A glutamate on a strand of the target, a bacterial CGGC domain-containing protein, marked out this binding site. Just before it in the chain came a glycine in a short loop, and before that the end of a helix. A nanobody (VHH) lay across all three. Every structure and every effect on binding described here was computed, not measured.

The target sequence: MAKIAVLYCKKVKDHSCIACAKCYKGMAEKNGEYGRHDEIELVAMTDCGDCPGLVVPRVKVVSETAKNLDREIDTLHLGTCVKLAMETAKCPIDFDHLKPILENKFGIEVVLGTHAY

The starting nanobody: QVQLVESGGGLVQAGGSLRLSCAASGRTSSIRIIAWFRRAPGKEREFVAAIFWSGKTTYYTDSVKGRFTISRDHAKNTVSLQMNSLRPEDTAVYYCAAGKHPRYDDDYYSSWGQGTRVTVSA

The two are predicted to dock like this:
């Protein structure tokens, strides 16, 4: 059982992916990066804090909230929407820089990607 | 309440390979990170590599990158350290440790194995 959180792109969520349906389908099917888990318990979904991104403060709040509810997170997924924003838009999030910082600070494994395309 | 037992140490010539294993038992559900540390004669214990227990993310000290590979066998509750292209300076007692953060300082690890000796001859 993996307790997961998803951090999604606020702009994509607000404009084109408002229902998160691909993420829920991906969790149910274990497609994309969700396939790394045998079983999934979704603990939280949150946004990046909008541009330029407030990832560290948001993960802090999510991690603390999950601990207070006895549902401590094992894995944080940055959404495929964040990956797409990094690749095809002006998203300033630097995943390679942030991954070890978040893992060291929170003890949570950090993965880029969620559902399959 | 996590017990860790290392195995696979021995004598090998420079350029050779060894595979170390760390078997975990007890409250293994509480493990987040498994790390390997080593203590060379006359030196302080130093970080070698770490892996997330539930995942695939790994960390390595610079001197072993490209030569050592840490991996986990989820079915057997074991973590392995494949050591290739061994050098005399890799001679040490190797310890596995369990902790909650992938930190380089051994103070962040609460459970330790007894160690396995690796000797690399010139």
């Amino acid at each position: 059982m993996a307790k997961i959180a998803v951090l999604y792109c606020k702009k994509v969520k607000d404009h084109s992916c408002i229902a998160c349906a691909k993420c829920y389908k991906g969790m149910a099917e274990k497609n994309g990066e969700y396939g790394r888990h045998d079983e999934i318990e979704l603990v939280a979904m949150t946004d990046c804090g909008d541009c330029p991104g407030l990832v560290v403060p948001r993960v802090k709040v999510v991690s603390e909230t999950a601990k207070n509810l006895d549902r401590e997170i094992d894995t944080l997924h940055l959404g495929t929407c964040v990956k797409l924003a990094m690749e095809t838009a002006k998203c300033p999030i630097d995943f390679d820089h942030l991954k070890p910082i978040l893992e060291n600070k929170f003890g949570i494994e950090v993965v880029l990607g969620t559902h399959a395309y | 309440q996590v017990q860790l037992v290392e195995s696979g140490g021995g004598l090998v010539q420079a350029g050779g390979s060894l595979r170390l294993s760390c078997a975990a038992s007890g409250r293994t559900s509480s493990i987040r990170i498994i790390a390997w540390f080593r203590r060379a004669p006359g030196k302080e214990r130093e970080f070698v590599a770490a892996i997330f227990w539930s995942g695939k993310t790994t960390y390595y000290t610079d001197s072993v990158k490209g030569r050592f590979t840490i991996s986990r066998d989820h079915a057997k509750n074991t973590v392995s350290l494949q050591m290739n292209s061994l050098r005399p300076e890799d001679t040490a007692v190797y310890y596995c440790a369990a902790g909650k953060h992938p930190r380089y300082d051994d103070d962040y690890y609460s459970s330790w194995g007894q160690g396995t000796r690796v000797t690399v001859s010139a």

Numbering runs sequentially along each chain, without an antibody scheme. At the start, the binder's CDR1 reached target I73, D74 and G107, its CDR2 covered E109 and the nearby helix, and its CDR3 sat around N104. Each round made one change to the best design so far, called the template.

Round 1's F52D variant was predicted to lose affinity for the target. In CDR2, the binder's F52 had rested against target E103, G107, I108 and E109, whereas the aspartate variant could not be placed reliably. Trading a broad ring for a small acid probably removed packing and put negative charge between two glutamates. F52 stayed.

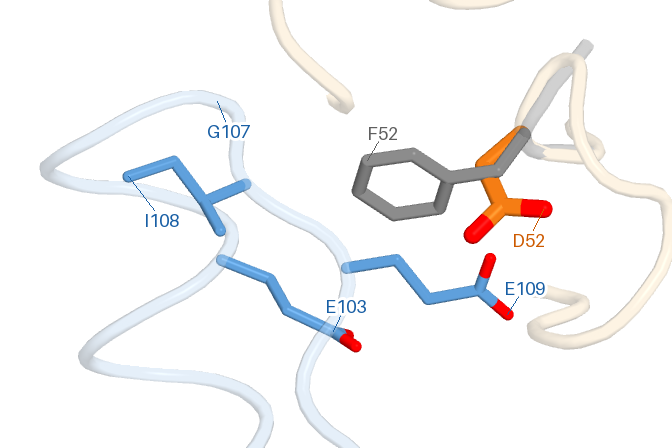
F52D overlaid on the template's pose near target E103, G107, I108 and E109, with the old side chain gray, the new one orange and target residues blue. These views use one predicted model apiece and draw its polar contacts as dashes; the description keeps to bonds found in a majority of the models.

Round 2 tried T57Y, a probable impairment to predicted binding. This CDR2 threonine touched and hydrogen-bonded to target K99 and E109, and its backbone also bonded to E109. The tyrosine version had no trustworthy pose, but a large ring would plausibly struggle to put its hydroxyl where the threonine's had been. The template kept T57.

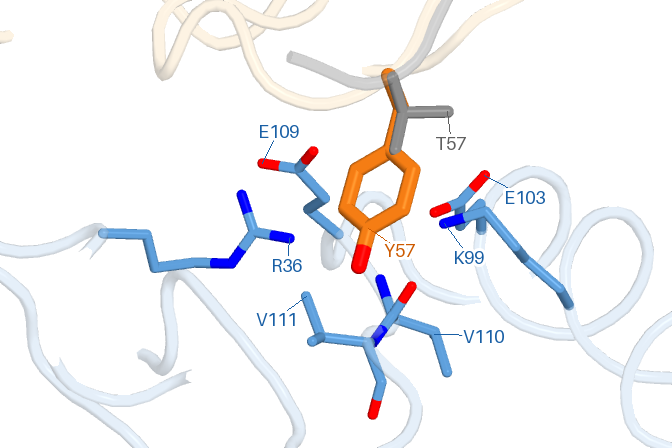
T57Y overlaid on the template's pose, with target residues including K99, E103 and E109.

Introducing K56R into CDR2 in round 3 increased the binder's predicted affinity. The lysine had made a backbone hydrogen bond to target E109. The arginine instead lay against target R36 and bonded to its backbone, despite their like charges. Elsewhere, binder R32 gained packing and a salt bridge with target E72, while binder T57 stopped packing against K99. The benefit may have come from arginine's flat, hydrogen-bonding tip, from those wider shifts, or both. R56 joined the template.

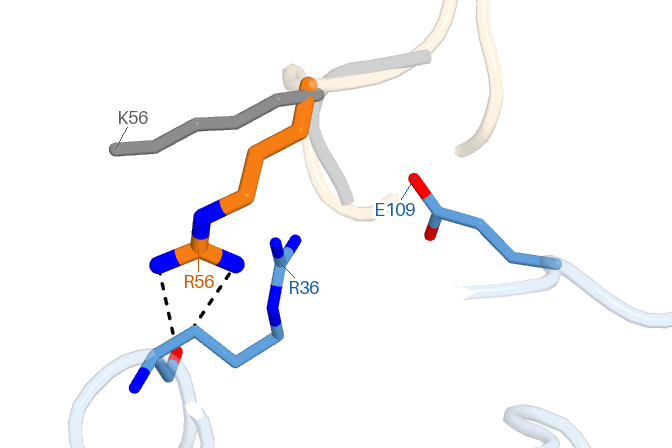
K56R beside target R36 and E109.

In round 4, R32L was computed against the template and came out strongly negative for binding. The CDR1 arginine had packed and formed a salt bridge with target E72, while hydrogen-bonding to the backbone of I73 and G107. Leucine offers neither charge nor side-chain hydrogen bonds, which may be why no convincing complex emerged. R32 remained.

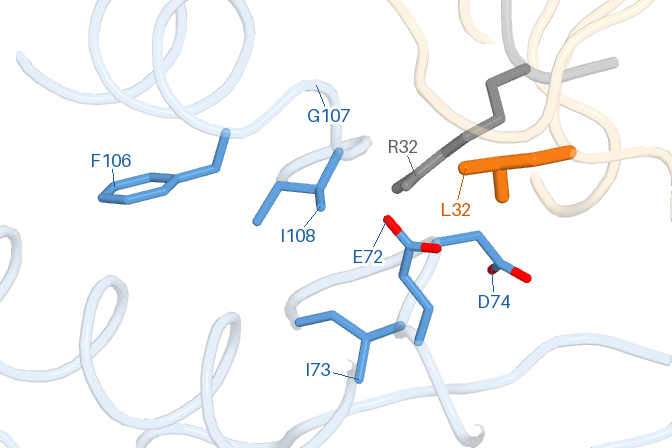
R32L among target residues including E72, I73, D74 and G107.

Next to the template, round 5's P102Q variant was predicted to bind far worse. The binder's P102, in CDR3, nestled against target E103 and N104, and with glutamine the binding geometry became uncertain. Proline restricts the backbone, so the change may have cost both a compact contact and the loop's shape. It was dropped.

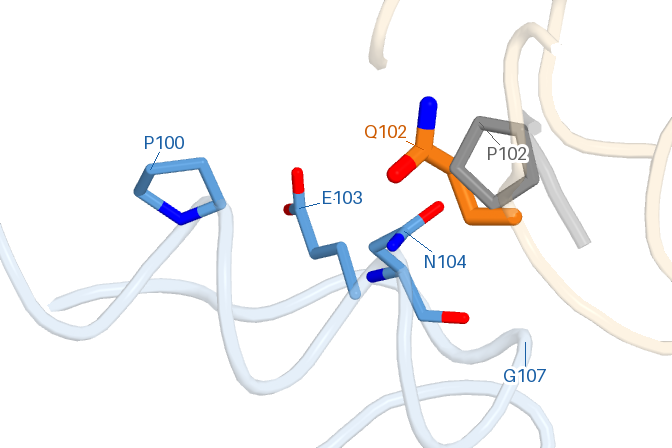
P102Q with target P100, E103, N104 and G107.

Round 6's H101L variant was expected to gain affinity. The CDR3 histidine had hydrogen-bonded to the backbone of target N104 and touched F106 and G107. Leucine kept only the contact with F106. A nonpolar side chain may suit that phenylalanine, though the contacts alone did not explain the gain. L101 was carried forward alongside R56.

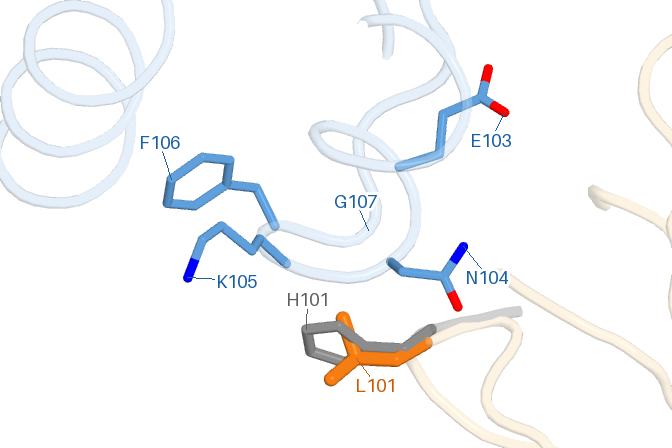
H101L beside the target stretch from E103 to G107.

Round 7 brought P102T, and the prediction was a severe impairment. The proline's fit against target E103 and N104 gave way to an unresolved pose. Threonine is smaller than glutamine yet also fared badly, suggesting that the missing proline ring mattered more than the replacement's length. The template was unchanged.

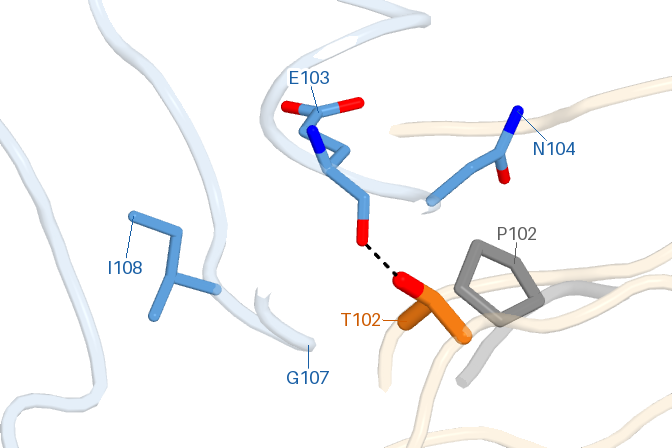
P102T with target E103, N104, G107 and I108.

Introducing F52Y in round 8 sharply decreased predicted affinity. Tyrosine preserved the ring that had covered target E103 and G107 through E109, yet the variant found no dependable placement. Its added hydroxyl may have lacked room or a bonding partner. Together with F52D, this pointed to a close-fitting spot that preferred a nonpolar side chain, and F52 was retained.

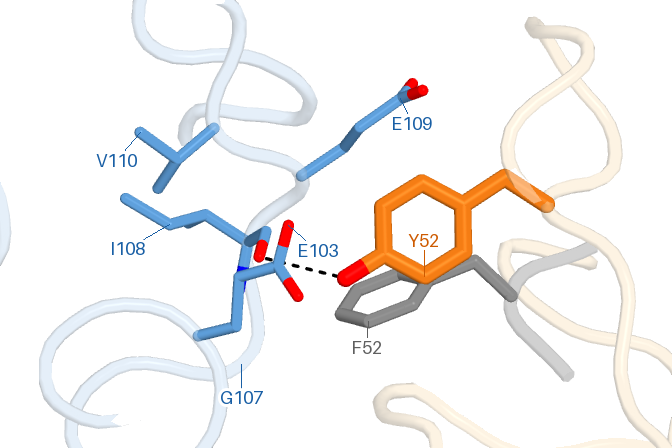
F52Y near target E103 and G107 through V110.

Computed against the template, R103Y in round 9 was strongly negative for binding. The binder's R103, in CDR3, leaned on target N104 and hydrogen-bonded to its backbone. The tyrosine's contacts could not be established. Backbone carbonyls at a helix's end tend to welcome a flexible, positive hydrogen-bond donor, a role tyrosine probably filled poorly. The arginine stayed.

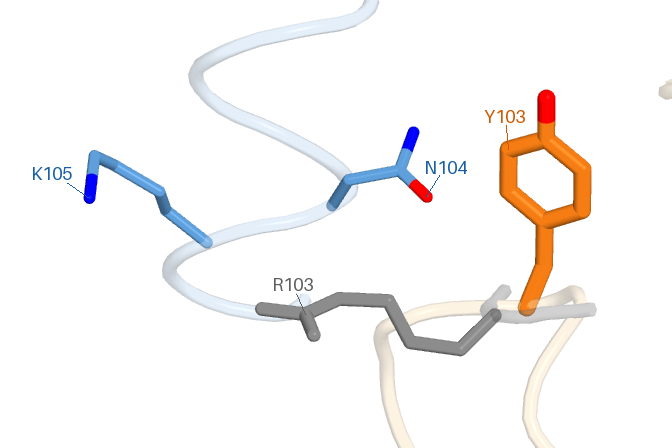
R103Y overlaid on the template's pose beside target N104 and K105.

In round 10, the L101R variant was predicted to bind about as well as the template. Arginine exchanged leucine's contact with target F106 for packing against K105 and a hydrogen bond to its backbone, while binder R32 lost its packing on target E72. The gains and losses apparently balanced, so this position seemed to allow quite different chemistries. With no clear advantage to switching, L101 remained.

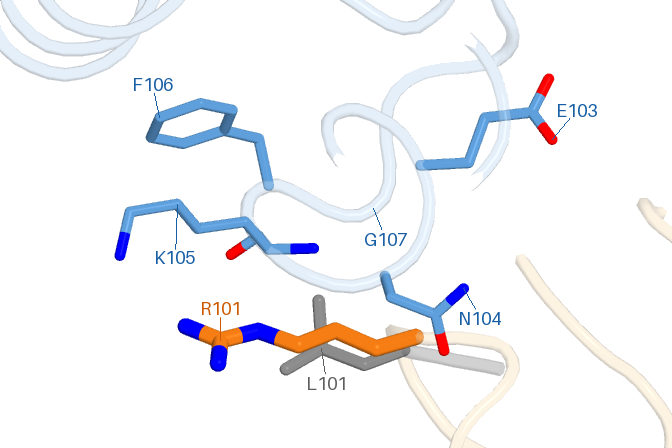
L101R with target E103, N104, K105, F106 and G107.

Round 11 returned to T57Y, now alongside R56 and L101, and the variant was predicted to suffer a large loss of affinity. In this template, T57 packed against target E109 and bonded to it through both side chain and backbone. Tyrosine again left the complex poorly defined, suggesting that the intervening changes had made no room for it. It was set aside.

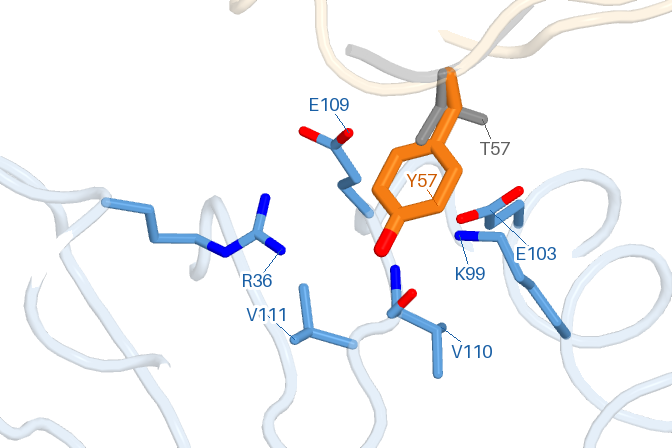
T57Y overlaid on the template's pose near target R36, K99, E103 and E109 through V111.

Round 12 tested P102H, a probable major impairment in the model. Where proline had met target E103 and N104, histidine yielded no credible arrangement. An amide, a small alcohol and an aromatic ring had now all fallen far short, strengthening the inference that CDR3 relied on proline's shape. P102 was kept.

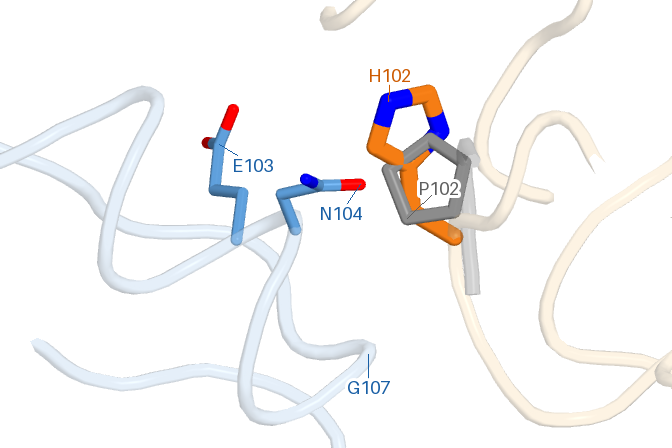
P102H beside target E103, N104 and G107.

Introducing T57V in round 13 greatly decreased computed affinity. Valine is nearly threonine's shape, with a methyl in place of the hydroxyl that bonded to target E109. Even so, the variant could not be positioned with confidence. Bulk alone therefore seemed an incomplete explanation at this site, which apparently needed a hydroxyl on a short side chain. T57 stayed.

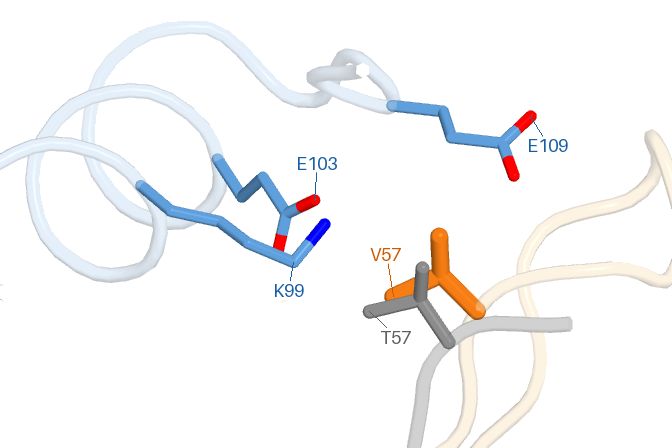
T57V with target K99, E103 and E109.

Compared with the template, round 14's L101I variant was predicted to bind worse. Isoleucine packed against target N104 instead of F106. It is about as hydrophobic as leucine but branches closer to the backbone, which may have kept it from the contacts open to leucine or arginine. The template held on to L101.

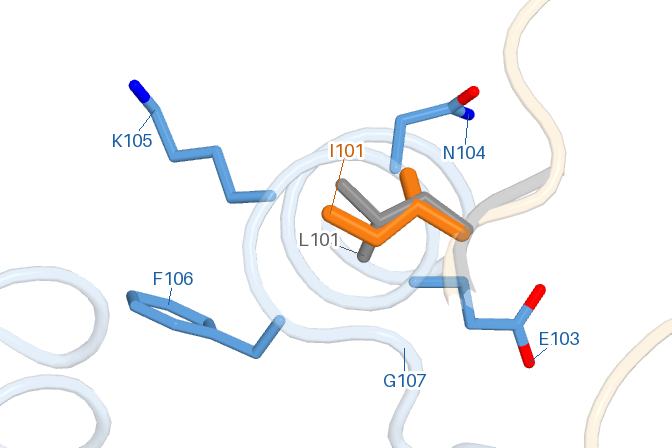
L101I along target residues E103 to G107.

Round 15's S54D variant was expected to lose a great deal of affinity. In the template, this CDR2 serine hydrogen-bonded to target E109. No reliable pose was found with aspartate, which would have replaced a hydrogen-bond donor with a negative charge beside that glutamate. Repulsion was the likely problem, and the change was discarded.

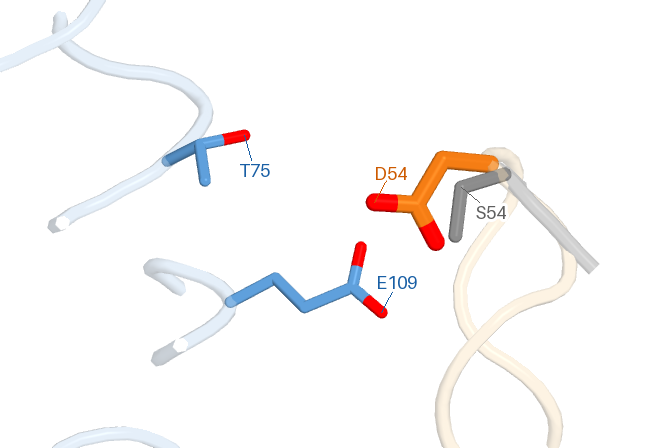
S54D overlaid on the template's pose near target T75 and E109.

Round 16 tried S54R, a probable improvement in predicted binding. Arginine gave up serine's bond to target E109 and formed a salt bridge with D74. Binder R56 regained its backbone bond to E109 and lost its bond to the backbone of R36, while binder Y59 stopped packing against target P100. Read alongside S54D, this suggested that the acidic surroundings favored a long, positive side chain. R54 entered the template.

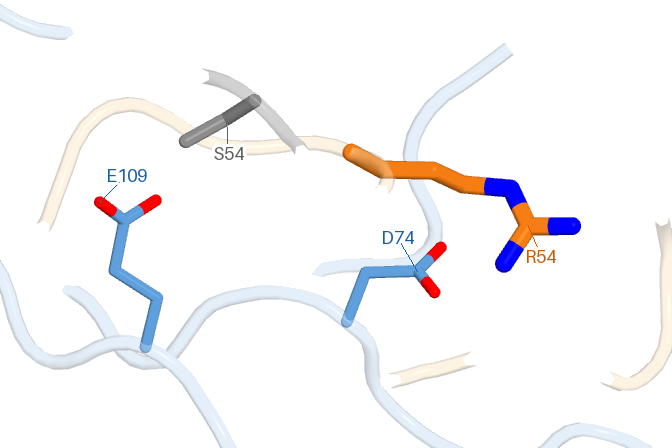
S54R with target D74 and E109.

The best design of the series was S54R/K56R/H101L. Its predicted binding was far better than the starting nanobody's, with moderate confidence in the modelled interface.

Its sequence: QVQLVESGGGLVQAGGSLRLSCAASGRTSSIRIIAWFRRAPGKEREFVAAIFWRGRTTYYTDSVKGRFTISRDHAKNTVSLQMNSLRPEDTAVYYCAAGKLPRYDDDYYSSWGQGTRVTVSA

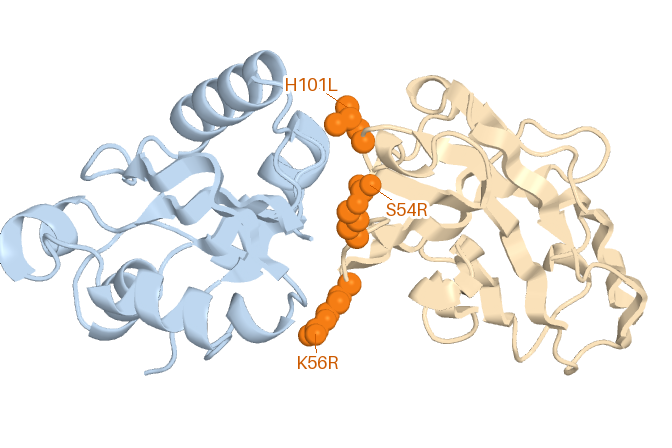
The whole final complex, with the target pale blue, the binder pale orange and the side chains of S54R/K56R/H101L as orange spheres.

For this target, the predictions favored a close-fitting core of binder residues: a phenylalanine at 52 over target G107 and its neighbors, a threonine at 57 bonding to K99 and E109, and a proline at 102 against E103 and N104. Binder Y59 also bonded to target E103, but was never varied.

Around that core, they favored arginines on the binder: R32 for target E72, D74 and nearby backbone, R54 for D74, R56 against R36, and R103 at the backbone of N104. Binder position 101 was more forgiving, with leucine against target F106 or arginine against K105 doing about equally well. The changes to avoid, by these predictions, were acids at binder positions 52 and 54, tyrosine at 52, 57 or 103, leucine at 32, isoleucine at 101, and the loss of either T57's hydroxyl or P102's ring.